# Side-chain changes in a minibinder against a DUF2007 protein

The starting design was an 81-residue helical minibinder that lay with its third helix across a mostly helical face of the target, a DUF2007 domain-containing protein from a Chloroflexota bacterium.

Starting design: SAAYAIEIFQRAVEELAEKYGEDGVESLIEAADELVEMYDSGKDDDEVMEAVKEGWKIALRVLLKLQKEQKKKEKKKKKKQ

Target: MPGWQPLYVFYDAAVATLAQSFLEAYGIPVFLRQEGVARAMGLYMGPLAHATLLVPEDRWHDAVDLMVQFLRGYDAPVGTWADRD

Computed backbone of the complex, before any changes:
């Protein structure tokens, strides 16, 4: 999607959805992209799949700041920062 | 707006309560009530938005705790079968 930048890859889709709601509460548009071969193959009709959170490029810096604060709410990793393109 | 942010937080808490039961999310229900009281009392929007942010940090911890508890319940259910 033009103008959209990957921000973070979550290990769990429910956590990704919570993070999406958080960023949207602060006016940042979010797009969730489901990842994972296991889900695509239909194993148990929706097993664990990583979810990539994308935000508009012009909001990326604000999204990073919010995301850092969100992640401080838990002291173990729930995902990884997305690679730069 | 602060009102919009509180509505989204309330929705998220309601969804968690429906999935995991109100007992598991009591602290989030209390946080949502406090946010509403701050807003209704005329607190500054910046002050309300900071409190909303703290609520979301709590929500993350609660969600991960509930998922861990759900996995334990699923194991016990399988043992009884």
């Amino acid at each position: 999607m033009p103008g959209w930048q990957p921000l973070y890859v979550f290990y769990d889709a429910a956590v990704a959805t919570l993070a999406q709601s958080f960023l949207e509460a602060y006016g940042i548009p979010v797009f969730l992209r489901q990842e994972g071969v296991a889900r695509a193959m239909g194993l148990y009709m929706g097993p664990l799949a990583h979810a990539t959170l994308l935000v508009p490029e012009d909001r990326w810096h604000d999204a990073v700041d919010l995301m850092v604060q969100f992640l401080r709410g838990y002291d173990a990793p729930v995902g990884t920062w997305a690679d730069r393109d | 707006s602060a009102a919009y942010a509180i509505e989204i937080f309330q929705r998220a808490v309601e969804e968690l309560a429906e999935k995991y039961g109100e007992d598991g999310v009591e602290s989030l229900i209390e946080a949502a009530d406090e946010l509403v009281e701050m807003y209704d009392s005329g607190k500054d929007d910046d002050e309300v938005m900071e409190a909303v942010k703290e609520g979301w940090k709590i929500a993350l911890r609660v969600l991960l705790k509930l998922q861990k508890e759900q996995k334990k319940k699923e194991k016990k259910k399988k043992k009884k079968q």

Along the third helix, M49, V52 and K53 gathered around target Y26, while W56, A59, L60 and L63 covered a hydrophobic patch that included target V15, L18, F22 and F70. Farther along, R61 and Q67 made hydrogen bonds. From the first helix, A5 and I8 rested against target A25.

All structures and effects on binding described here were computed, not measured. Target residues are labelled as such; all others belong to the binder. The parent is the best design at each step.

## 1. L60Y and L63I

In the starting design, L60 touched target L18, F70 and Y74, and L63 touched target A14, V15 and L18. Predicted binding was sharply reduced. The mutant could not be placed reliably, perhaps because tyrosine was too bulky for the space that L60 had filled.

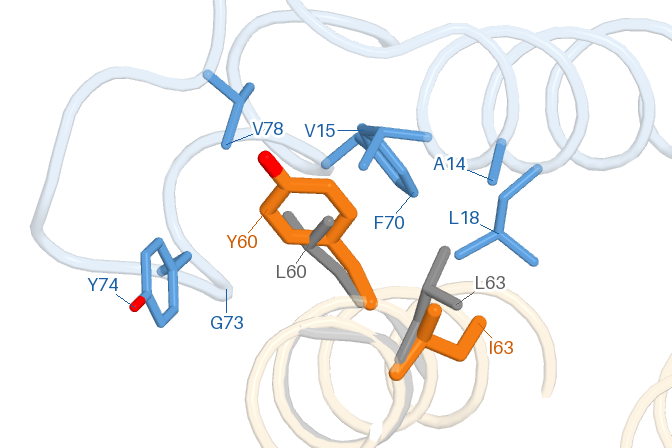
L60Y and L63I overlaid on the parent's pose near target V15, L18 and F70, with old side chains gray, new ones orange and target residues blue. Throughout, dashed lines are the polar contacts of just the one model drawn; the text goes by what most predictions agree on, which may be fewer bonds.

## 2. K57P and L60I

K57 lay against target Q69 and G73, one turn from L60 on the hydrophobic patch. Replacing both greatly reduced predicted binding. P57 met target F70 and G73, while I60 touched target V15 and F70 but lost target L18 and Y74. Proline may have strained the helix, and isoleucine's branching may have fitted poorly.

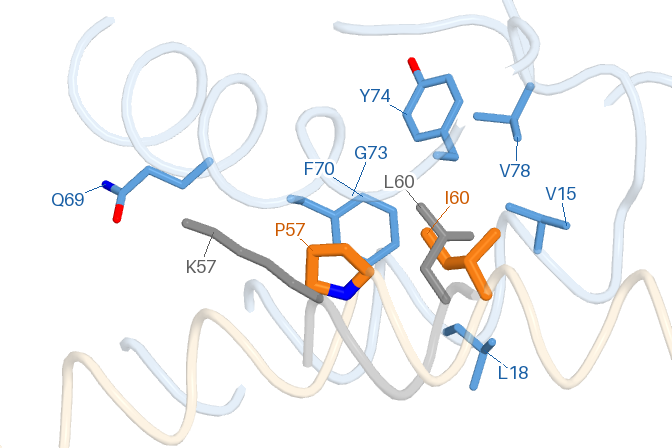
L60I and K57P with target V15, L18, F70 and G73.

## 3. Y4H and A59S

Y4 only grazed target E24 and A25, and A59 rested on target L18. Predicted binding was essentially unchanged, and the parent was kept. H4 made no lasting contact and S59 still met target L18, suggesting that a small polar group was tolerable there.

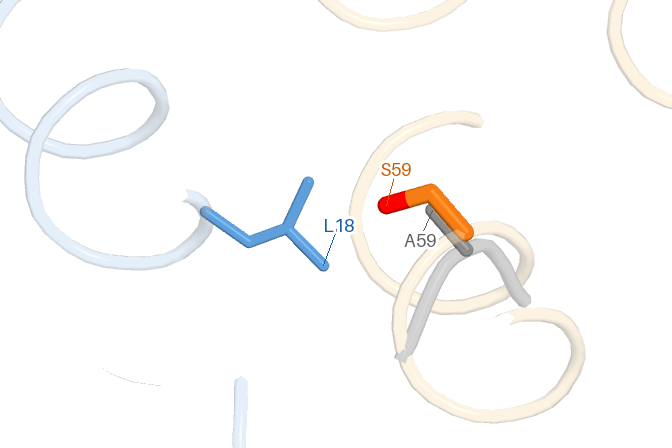
A59S beside target L18.

## 4. L60V and Q67L

L60 spanned target L18, F70 and Y74, while Q67 hydrogen-bonded to target D12. This pair left predicted binding much reduced. V60 no longer reached target L18, nor did A59, and L67 merely brushed target D12 and V15. The shorter valine probably loosened the central packing, though the lost hydrogen bond may also have mattered.

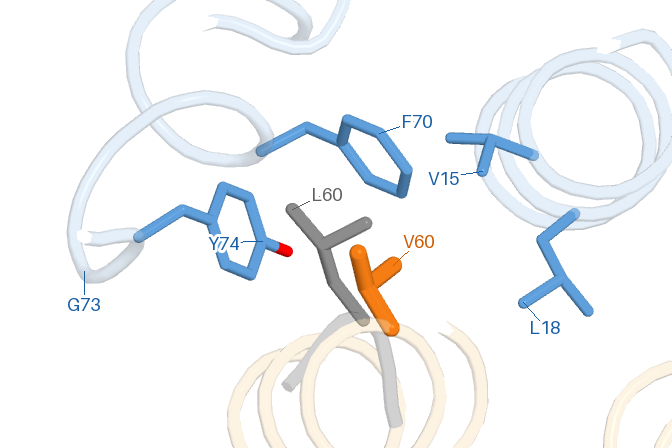
L60V among target L18, F70 and Y74.

## 5. K57Y and L60K

The parent's K57 contacted target Q69 and G73, and L60 sat on the hydrophobic patch. Predicted binding was heavily reduced. The binder shifted, separating M49 from target Y26. Y57 found no stable partner, while K60 hydrogen-bonded to the backbone of target Q69, F70 and R72. Its charge likely favored these polar groups over the greasy surface.

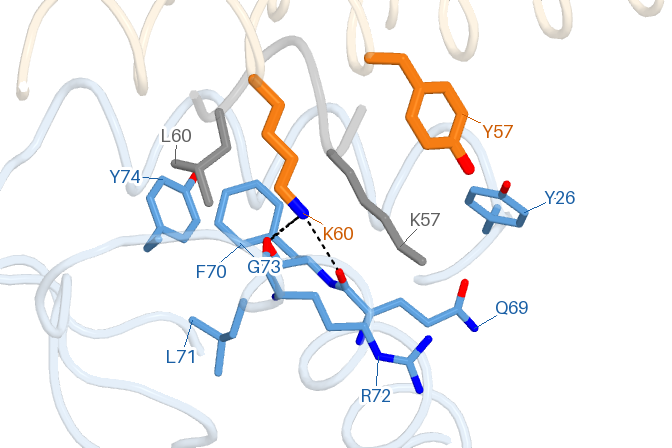
L60K and K57Y with target Q69, F70, R72 and Y74.

## 6. K53F and L63V

K53 lay along target F22 and Y26 and hydrogen-bonded to target Q69; L63 covered target A14, V15 and L18. With predicted binding about unchanged, neither change was carried forward. F53 kept the packing without the bond to target Q69, and V63 reached only target L18. New hydrogen bonds from K57 to the backbone of target Q69 and F70 may have offset these losses.

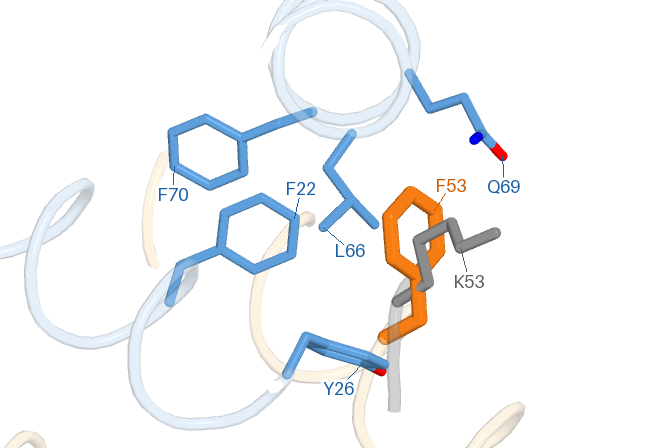
K53F beside target F22, Y26 and Q69.

## 7. A12H and L64V

A12 had no regular contact with the target, whereas L64 touched target Y74 and V78. Predicted binding improved, and this mutant became the parent. H12 reached target T17, L18 and S21, hydrogen-bonding to the serine. V64 retained only target Y74, to which K68 gained a hydrogen bond. The first helix's wider footprint plausibly outweighed contacts lost at target Y26, although neither change was tested alone.

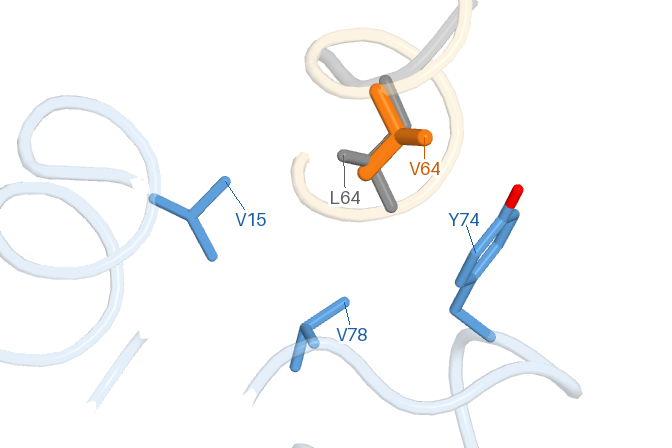
L64V with target V15, Y74 and V78.

## 8. L16F and R61E

L16 lay outside the interface, while R61 touched target G73 and Y74 and hydrogen-bonded to the glycine's backbone. Predicted binding was greatly reduced, and no dependable pose emerged. Glutamate cannot donate a hydrogen bond as arginine does, which may explain the loss; phenylalanine could also have disturbed the binder's own packing.

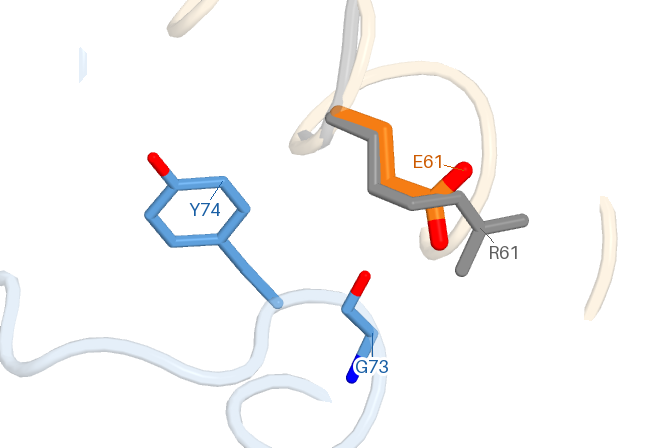
R61E overlaid on the parent's pose beside target G73 and Y74.

## 9. A5R and L16M

A5 sat against target A25, and L16 had no consistent target partner. The mutant showed severely reduced predicted binding. Its placement was uncertain, so contacts offered no explanation, but arginine may have crowded the close approach between the two alanines.

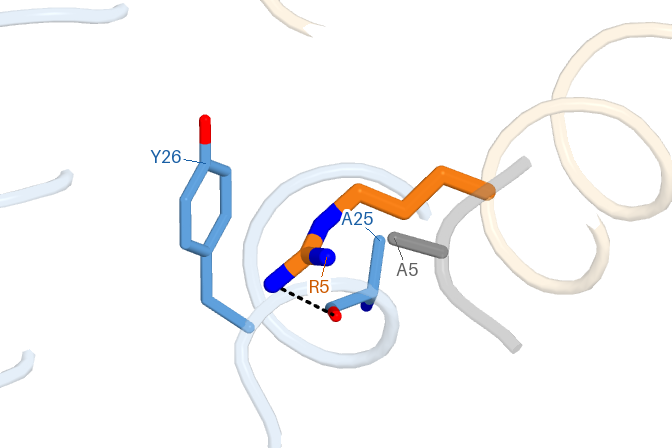
A5R near target A25 and Y26.

## 10. Y4D and Q67F

Y4 skimmed target E24, and Q67 held its hydrogen bond to target D12. Together the changes strongly reduced predicted binding, leaving no credible bound arrangement. Aspartate might have repelled target E24, or the rigid phenyl ring might have fitted badly beside target D12.

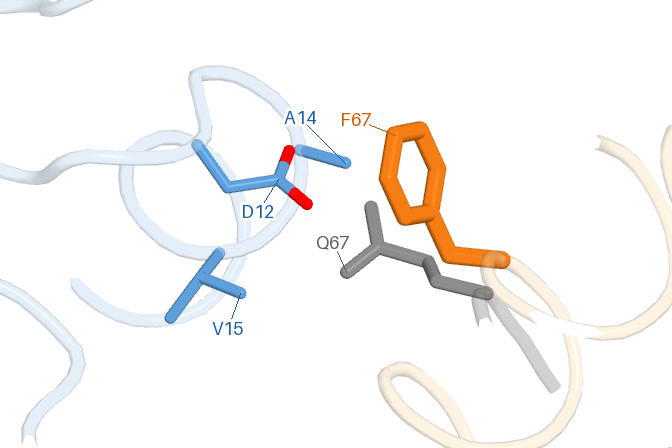
Q67F with target D12, A14 and V15.

## 11. K57F and L60F

Phenylalanines replaced K57, which met target Q69 and G73, and L60, which met target L18, F70 and Y74. Predicted binding was reduced by a wide margin, with no clear pose. As with L60Y, an aromatic ring may have been too large at position 60, though F57 could share the blame.

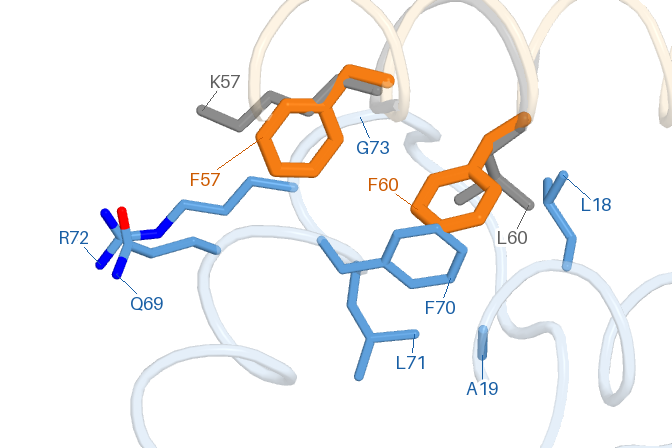
L60F and K57F overlaid on the parent's pose near target L18, Q69, F70 and G73.

## 12. I8E and L63Y

I8 leaned on target S21, E24 and A25, and L63 on target A14, V15 and L18. Predicted binding was sharply reduced, and the binder's position became uncertain. An acid next to target E24 and an oversized ring at position 63 were both plausible causes.

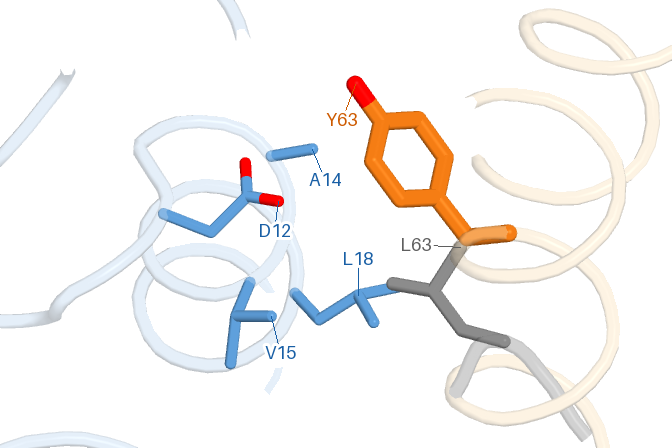
L63Y among target D12, A14, V15 and L18.

## 13. K53R and K68L

K53 touched target F22, Y26 and Q69, hydrogen-bonding to the last, and K68 hydrogen-bonded to target Y74. Exchanging these lysines greatly reduced predicted binding. R53 kept target F22 and Q69 as neighbors and made a backbone hydrogen bond to target Y26, but lost its packing there and its bond to target Q69. L68 had no steady partner. The losses at either site could have contributed.

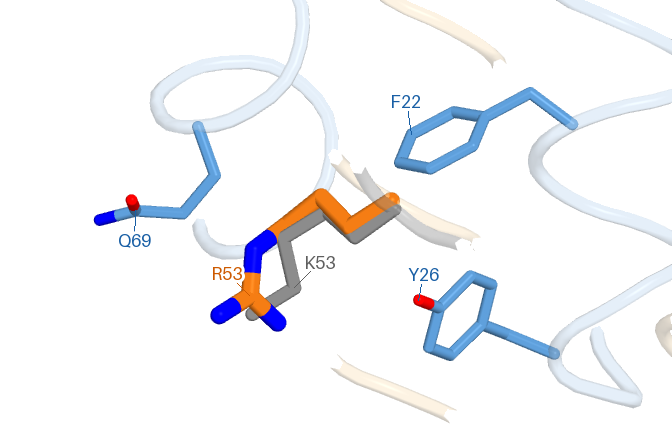
K53R beside target F22, Y26 and Q69.

## 14. I58K and Q67I

I58 made no sustained target contact, and Q67 was hydrogen-bonded to target D12. The pair improved predicted binding, and both changes passed into the parent. K58 stayed off the interface, while I67 rested against target D12. Elsewhere, V52 and K53 recovered contacts with target Y26, though I8 and K57 lost some of theirs. The glutamine's hydrogen bond thus appeared dispensable, but the contacts did not clearly explain the gain.

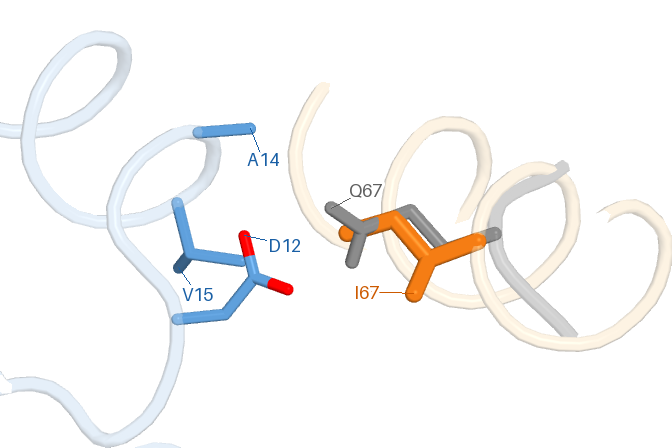
Q67I with target D12, A14 and V15.

## 15. K57R and L63E

K57 now touched target F70, and L63 still covered target A14, V15 and L18. Predicted binding was much reduced, without a trustworthy pose. Burying glutamate against nonpolar side chains seemed a likelier cause than exchanging one basic residue for another.

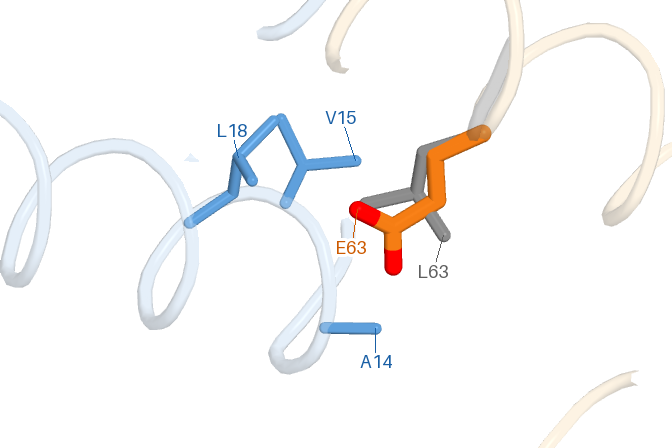
L63E overlaid on the parent's pose near target A14, V15 and L18.

## 16. K53M and W56F

K53 contacted target F22, Y26 and Q69, while W56 lay among target L18, S21, F22, A25 and F70. Predicted binding was improved, making this mutant the parent. Both new residues kept those neighbors, although the hydrogen bond to target Q69 disappeared and L60 lost touch with target L18. Methionine offers similar reach to lysine without the charge, which may have suited the aromatic surroundings; the smaller ring at position 56 may also have settled more easily.

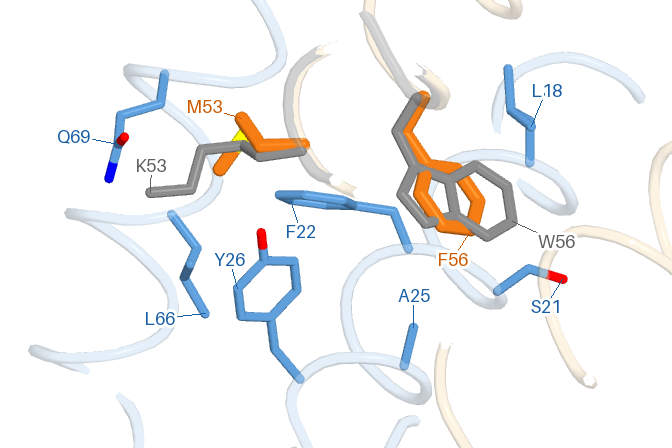
W56F and K53M with target L18, S21, F22, Y26 and Q69.

## 17. A59E and L60V

A59 adjoined target L18, and L60 lay against target F70 and Y74. These changes heavily reduced predicted binding, and no reliable complex was obtained. Glutamate probably suited target L18 poorly, while shortening L60 may have left a gap, as suspected in mutant 4.

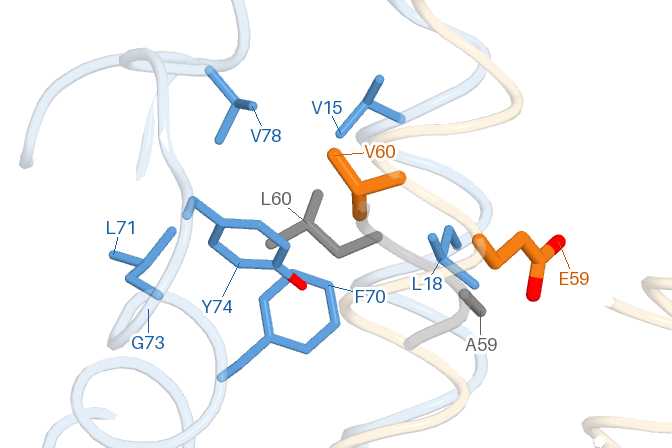
L60V and A59E with target V15, L18, F70 and Y74.

## The final design and what the target favors

Mutant 16 was the best overall, carrying A12H, K53M, W56F, I58K, L64V and Q67I. Its predicted binding was greatly improved over the start, and its interface was modelled with confidence.

Final design: SAAYAIEIFQRHVEELAEKYGEDGVESLIEAADELVEMYDSGKDDDEVMEAVMEGFKKALRVLVKLIKEQKKKEKKKKKKQ

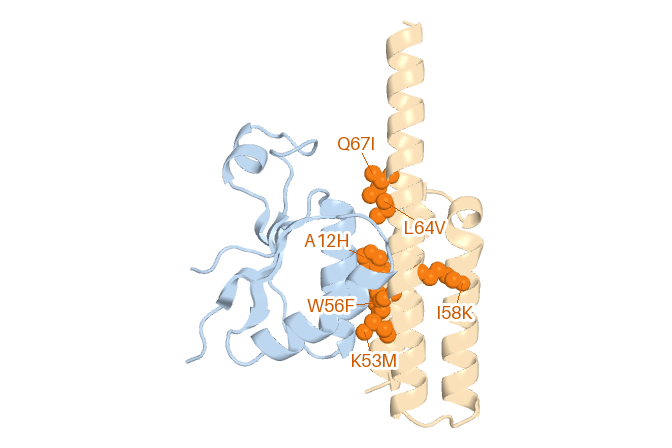
The whole final complex, with the target pale blue, the binder pale orange and side chains that differ from the start as orange spheres.

The predictions favored a hydrophobic stripe along the third helix: methionines at 49 and 53 by target Y26, phenylalanine at 56 against target L18, F22 and F70, leucine at 60 against target F70 and Y74, and a medium aliphatic residue at 63 by target L18. A5, I8, A59, V64 and I67 extended this packing. Around it, the favored design made hydrogen bonds from H12 to target S21, R61 to the backbone of target G73, and K68 to target Y74.

Every mutant that replaced L60 fared far worse, whether the new residue was smaller, differently branched, aromatic or charged. The predictions also disfavored mutants with acids at 4, 8, 59, 61 or 63, aromatic rings at 63 or 67, arginine at 5 or 53, or proline within the third helix. Because changes always came in pairs, each of these single-position preferences remains an inference.